# Designing a nanobody against ribosomal protein uL23

The target is large ribosomal subunit protein uL23 from Nitrososphaeria.

Target sequence: MSKEIDDNIHSIILRPYITEKTFNLIEKENKLTFIVADSASKKDVSEAIKTMYEGNVKEVNIFRTIQGKKAIIRFVKDDEARQLATRLGLV

Starting nanobody, numbered sequentially along the chain: QVKLQQSGGGLVQPGGSLRLSCAASESLLGISYWGWYRQAPGNQRELVATITERGSARYADSVKGRFTISRDNAKNTVYLQMNNLEPGDTAVYYCNLKLQRAFRPGQSYWGQGTQVTVSS

Backbone model:
Amino acid sequence: MSKEIDDNIHSIILRPYITEKTFNLIEKENKLTFIVADSASKKDVSEAIKTMYEGNVKEVNIFRTIQGKKAIIRFVKDDEARQLATRLGLV
Amino acid sequence: QVKLQQSGGGLVQPGGSLRLSCAASESLLGISYWGWYRQAPGNQRELVATITERGSARYADSVKGRFTISRDNAKNTVYLQMNNLEPGDTAVYYCNLKLQRAFRPGQSYWGQGTQVTVSS
Repeated sequence: MSKEIDDNIHSIILRPYITEKTFNLIEKENKLTFIVADSASKKDVSEAIKTMYEGNVKEVNIFRTIQGKKAIIRFVKDDEARQLATRLGLV
Repeated sequence: QVKLQQSGGGLVQPGGSLRLSCAASESLLGISYWGWYRQAPGNQRELVATITERGSARYADSVKGRFTISRDNAKNTVYLQMNNLEPGDTAVYYCNLKLQRAFRPGQSYWGQGTQVTVSS
């Protein structure tokens, strides 16, 4: 059991990030976007998504913006991003 | 503000059983991730078990096969069934709720703690 990930989930994944653009990513590209900690690696984000959100992560892209670090997560199964967004109450 | 109320616990002989409960003060919207932790005097708090929104459970090696975590979403409650208890299980047990809601930062809540004592 990875105690560090379980203890730090909210220290890695800070909150969902929804705009018109990232909403289109959900619908068209099976991707969900989060604001993540400045120190978070792709591995940290992937493990947090698997642990808390039970997401099947295919790919994580991380980029910095002036507002903070963002992660775009592409899921393995079609429609998985939309299903997760529904569970989170985003759509 | 979500509050967690723990119940159960107490004194039990080795080989005995106890069931801990932890209830949230309100319905949980969003994705919830529960855990049970324990802390013996002079030790760091350690993770005992976790359960995901969909009910997938994970356990520390020291409790596998003896403890079972479960959740009742209608009651907003998580449980820890502890069987075949050993003196080494003596600790204060804490429930933890990690909650992710729409348009909000993730939140973490702790129960007040409940004492479990395994002694002859």

All structures and binding outcomes here are computational predictions, and none has been measured.

## Mutant 1

Carrying R54T, R101N and G106V, the binder forms a predicted interaction far weaker than that of the parent sequence, here the starting nanobody. In the parent, the backbones of binder R54 and G106 hydrogen-bond to target E54 and L14 respectively, while R101 only grazes target L88. The mutant cannot be placed reliably on the target, so the contacts do not reveal which edit is responsible.

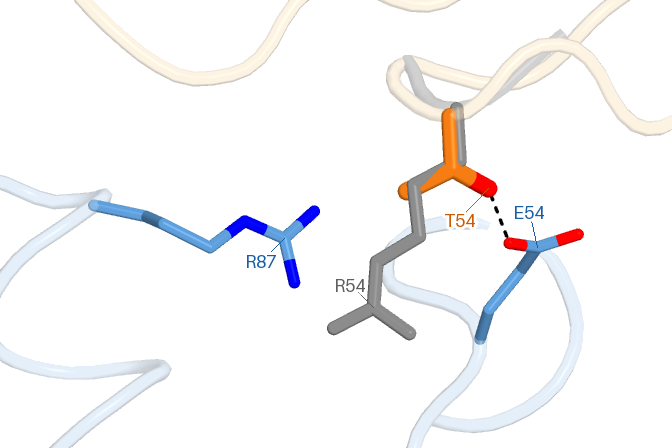
R54T near target E54 and R87, with the old side chain gray, the new one orange and target residues blue. These views use one predicted model apiece and draw its polar contacts as dashes; the discussion ignores those that don't recur across predictions.

## Mutant 2

Calculations indicate that T52S, S56T and R58L strongly disfavor complex formation. In the parent's CDR2, T52 hydrogen-bonds to target E54, S56 brushes the same residue, and R58 rests against target M1. Two edits merely remove or add a methyl group and the third removes a charge, yet no dependable model of the complex emerges.

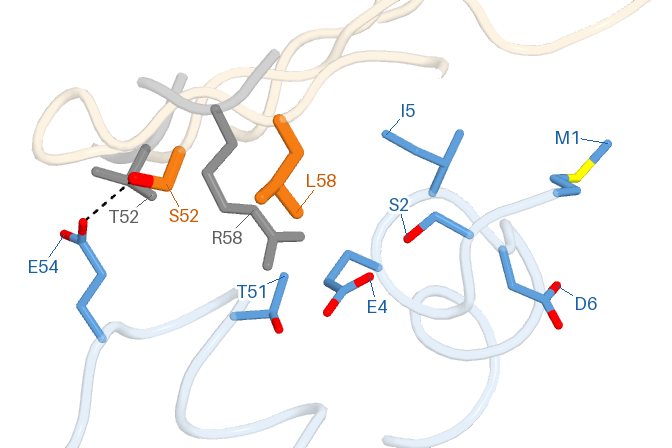
T52S and R58L, with target residues including M1, T51 and E54.

## Mutant 3

With K98L, R104E and G106I in CDR3, predicted binding improves. Binder K98 hydrogen-bonds to the backbone of target D6, whereas L98 lies against the nonpolar target residues I9 and M52. Binder I106 keeps the backbone bond to target L14 and adds contact with H10, I13 and M52. Binder position 104 stays peripheral.

Burying more nonpolar surface plausibly outweighs the lost hydrogen bonds, including those to target K3 and D7, although no edit is tested alone. This mutant becomes the parent sequence.

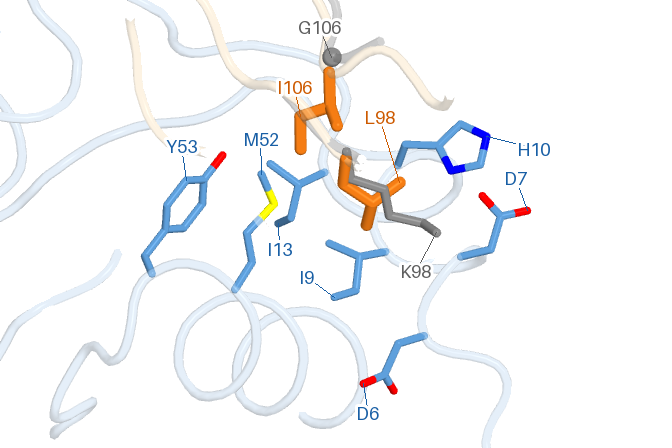
K98L and G106I, with target D6, I9, H10, I13 and M52.

## Mutant 4

Carrying L98I, I106G and S108N, the binder is predicted to bind far worse than the parent sequence. Binder G106 preserves the backbone bond to target L14 but has no side chain to cover H10, I13 and M52. Binder I98 trades target I9 for H10, N108 scarcely reaches H10, and binder Y33 loses its hydrogen bond to target D6. Thinner packing is a likely cause.

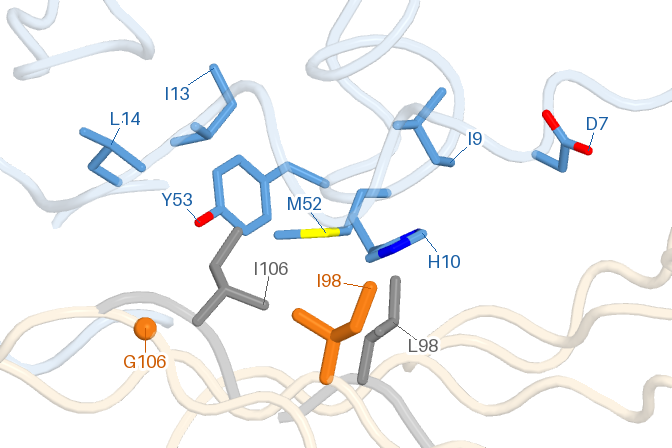
I106G and L98I, with target I9, H10, I13, L14 and M52.

## Mutant 5

For the binder carrying L98I, Q100F and R101S, modelled association is strongly disfavored relative to the parent sequence. Binder Q100 sits among target P16, Y53 and L88 and hydrogen-bonds to Y53. Phenylalanine cannot make that bond, and its rigid ring may fit poorly, but there is no trustworthy structure of the mutant to confirm this.

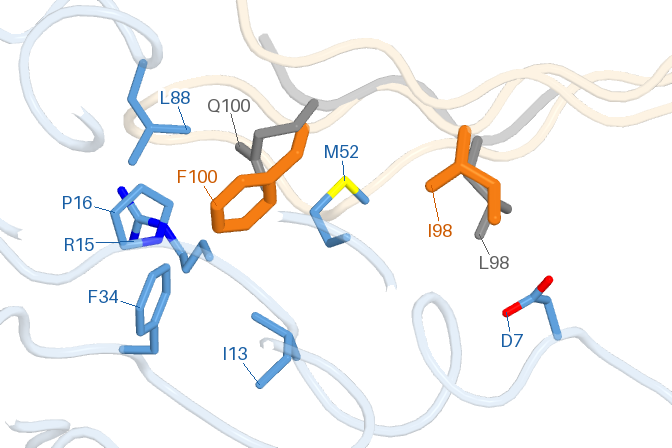
Q100F and L98I, with target P16, F34, M52 and L88.

## Mutant 6

For L98I, F103G and S108D, the predicted outcome is a large loss of affinity. In the parent, F103 covers target I18 and L90, and S108 meets target H10. Glycine removes the aromatic ring and loosens the loop, while aspartate adds a charge. Either could matter, as could L98I, but the mutant's placement is too uncertain to tell.

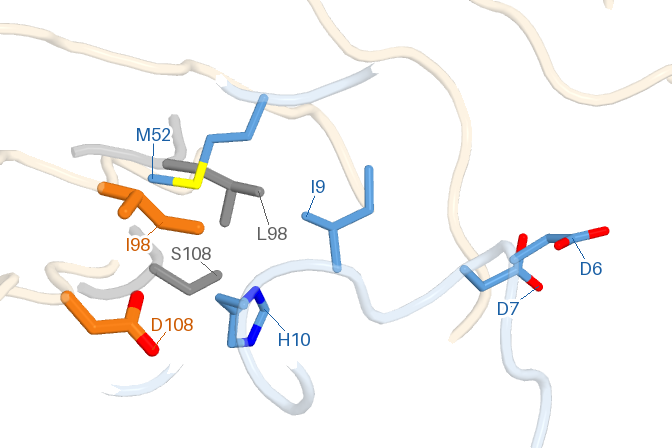
L98I and S108D, with target D6, D7, I9, H10 and M52.

## Mutant 7

Carrying G30Q, T52A and N96R, the binder forms a stronger predicted interaction than the parent sequence does. Binder N96 hardly reaches target D7, but the longer R96 hydrogen-bonds to target H10. Binder A52 still touches target E54 without threonine's hydrogen bond, and Q30 remains at the rim.

Elsewhere, binder R54 gains a salt bridge to target E54, and Y37 regains its bond to target D7. These polar contacts may together explain the gain. All three edits pass into the parent sequence.

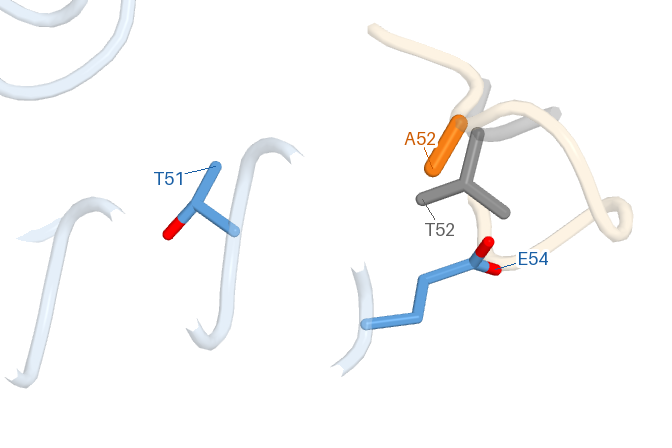
T52A, with target T51 and E54.

## Mutant 8

Calculations indicate that L98I, P105D and I106R are together about neutral toward complex formation. Binder D105 forms a salt bridge with target R15. R106 gives up target I13 and M52, but keeps the backbone bond to L14, lies along H10 and S11, and hydrogen-bonds to the H10 backbone. Binder I98 retains only target H10. New polar contacts appear to offset lost nonpolar ones, and the parent sequence stays unchanged.

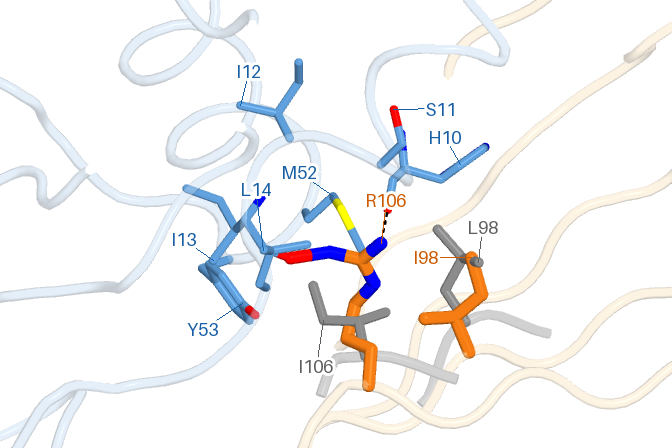
I106R and L98I, with target H10, S11, I13, L14 and M52.

## Mutant 9

With A52T, Q100F and S108D, predicted binding worsens sharply, and no reliable arrangement of the complex is found. Earlier parents accommodate T52, so suspicion falls on the ring introduced beside target P16, Y53 and L88, or the charge near target H10. Both Q100F and S108D have accompanied a large loss before, but neither is tested alone.

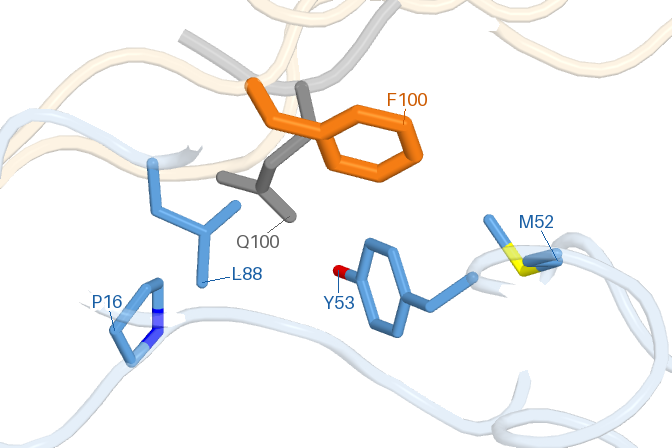
Q100F, with target P16, M52, Y53 and L88.

## Mutant 10

Carrying R96N, F103G and E104R, the binder is expected to bind worse than the parent sequence. Binder N96 loses the hydrogen bond to target H10, and G103 gives up the ring's contact with target I18 and L90. Position 104 is marginal with either charge. The salt bridge from binder R54 to target E54 also disappears, so the cost may be spread over several sites.

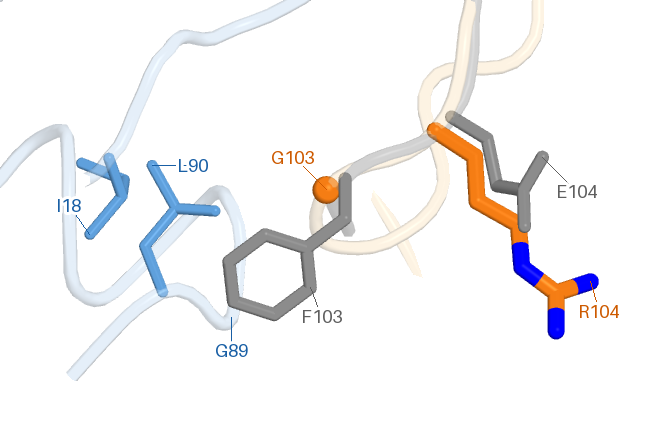
F103G and E104R, with target I18, G89 and L90.

## Mutant 11

For the binder carrying E53H, S56Y and Q100K, computed association is strongly disfavored. In the parent, E53 makes only slight contact, while S56 hydrogen-bonds to target E54. Tyrosine may crowd that bond, and K100 would bring a charge to the largely nonpolar patch of target P16, Y53 and L88. Without a credible bound model, both ideas remain conjecture.

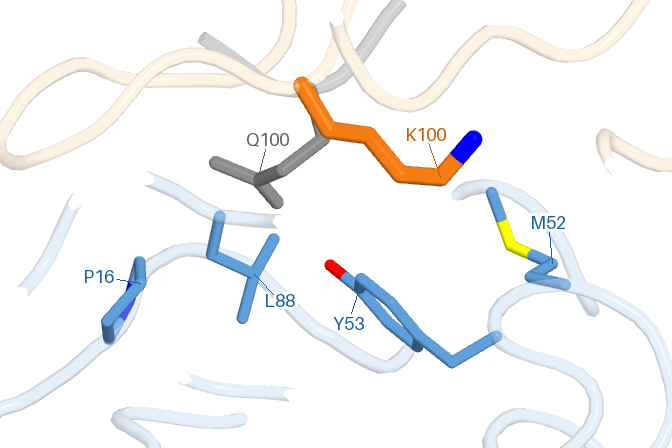
Q100K, with target P16, M52, Y53 and L88.

## Mutant 12

For I31A, R54P and I106P, the prediction is a steep fall in affinity. Alanine shortens a CDR1 side chain that contacts target Y53, R87 and L88. Binder R54 and I106 both bond to the target through their backbones, and proline restricts the backbone and lacks an amide hydrogen. Disruption is plausible, though the mutant's binding geometry is unresolved.

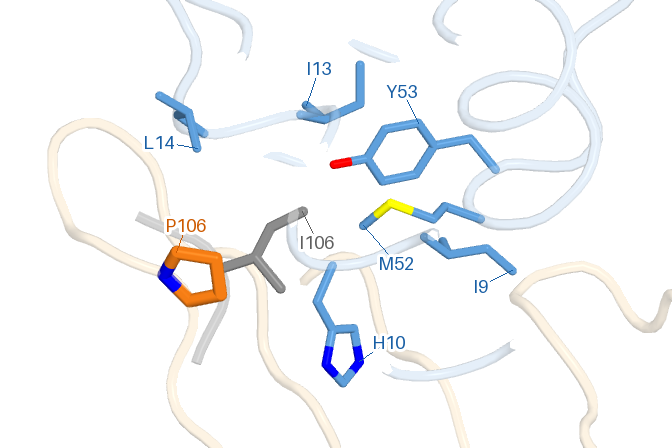
I106P, with target H10, I13, L14 and M52.

## Mutant 13

Carrying T50R, R54Y and L98S, the binder forms a far weaker predicted interaction, with no well-defined placement. Binder T50 abuts target D6, where arginine may be too long. Tyrosine cannot reproduce the salt bridge from binder R54 to target E54, and a small, polar serine is unlikely to replace L98 against target I9, H10 and M52.

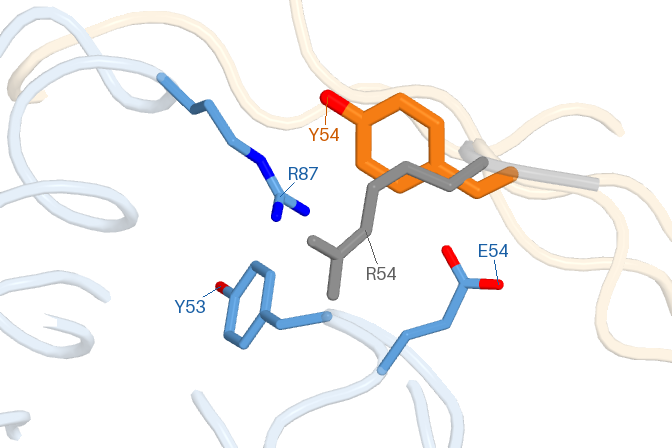
R54Y, with target Y53, E54 and R87.

## Mutant 14

Calculations indicate that Q30G, A52T and Q100L strongly favor complex formation. Binder L100 loses glutamine's hydrogen bond to target Y53 but stays nestled among P16, Y53 and L88. Binder T52 recovers its bond to target E54, G30 remains peripheral, and binder Y33 and Y37 both gain hydrogen bonds to target H10.

Leucine probably suits its patch because it is nonpolar, unlike glutamine or lysine, and smaller than phenylalanine. The two reversions may share the credit, however. This mutant becomes the parent sequence.

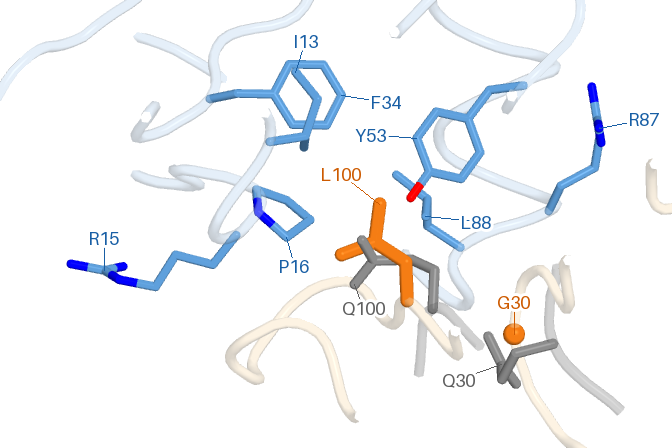
Q100L and Q30G, with target P16, Y53, R87 and L88.

## Mutant 15

With I31F, S56R and L98I, modelled binding worsens greatly. Binder F31 exchanges target L88 for M52 and gains a backbone bond to R87, while R56 engages target E54. However, I98 makes no lasting contact, and binder Y33 and Y37 lose their bonds to target H10. The new contacts apparently fail to repay the losses around that histidine.

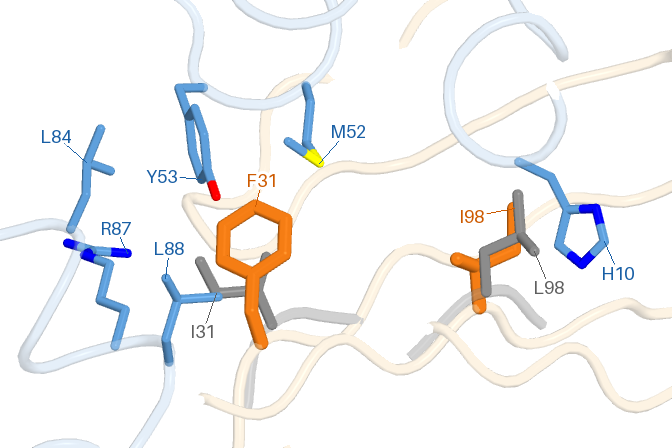
I31F and L98I, with target H10, M52, Y53, R87 and L88.

## Mutant 16

Carrying R54Y, R96A and R101Q, the binder is predicted to bind far worse than the parent sequence. Binder Y54 leaves target E54 for Y53 and R87, A96 loses arginine's light contact with target D7 and H10, and position 101 stays marginal. The binder shifts on the target, and its Y33 and Y37 again lose their bonds to H10. Releasing target E54 may contribute to that shift.

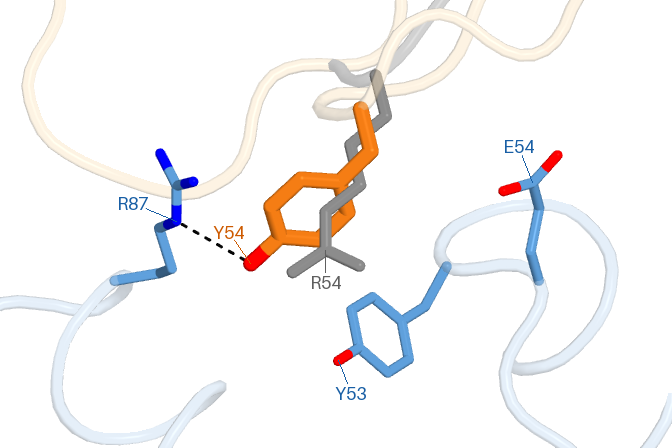
R54Y, with target Y53, E54 and R87.

## What the target wants from a binder

Mutant 14 is the best design, with a confidently modelled interface and far better predicted binding than the start. Its net edits are N96R, K98L, Q100L, R104E and G106I.

Final sequence: QVKLQQSGGGLVQPGGSLRLSCAASESLLGISYWGWYRQAPGNQRELVATITERGSARYADSVKGRFTISRDNAKNTVYLQMNNLEPGDTAVYYCRLLLLRAFEPIQSYWGQGTQVTVSS

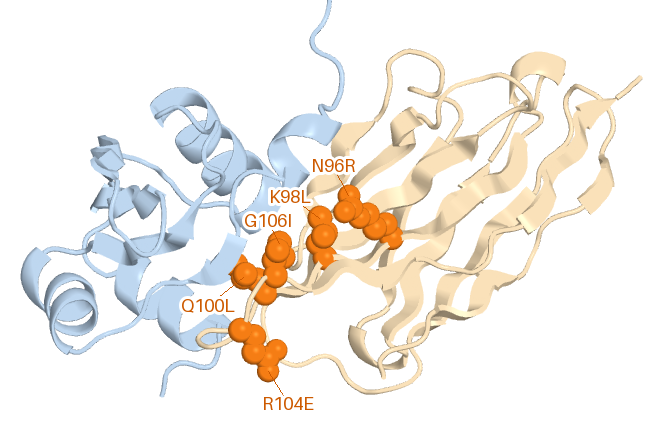
The final complex, with the target pale blue, the binder pale orange and side chains that differ from the start as orange spheres.

The predictions favor a CDR3 with a largely nonpolar face: leucine at 98 against target H10, leucine at 100 among P16, Y53 and L88, and phenylalanine at 103 over I18 and L90. Backbone bonds from binder 102 and 106 to target L88 and L14 hold this loop in place. Isoleucine suits 106, although arginine is tolerated alongside L98I and P105D.

Around that loop, the favored design places the aliphatic I31 against target Y53, R87 and L88, and uses Y33 and Y37 to hydrogen-bond to target H10. Its CDR2 is polar: T52 and the R54 backbone bond to target E54, while E53 and R58 form salt bridges with target R87 and E47.

The predictions disfavor mutants that replace binder R54, put phenylalanine or lysine at 100, strip 103 or 106 to glycine, or introduce proline where the backbone bonds to the target. L98I never features in an improvement. Because every edit comes with others, these are inferences from combinations, and together they favor well-fitted nonpolar side chains in CDR3 with the hydrogen bonds to target H10 and E54 kept intact.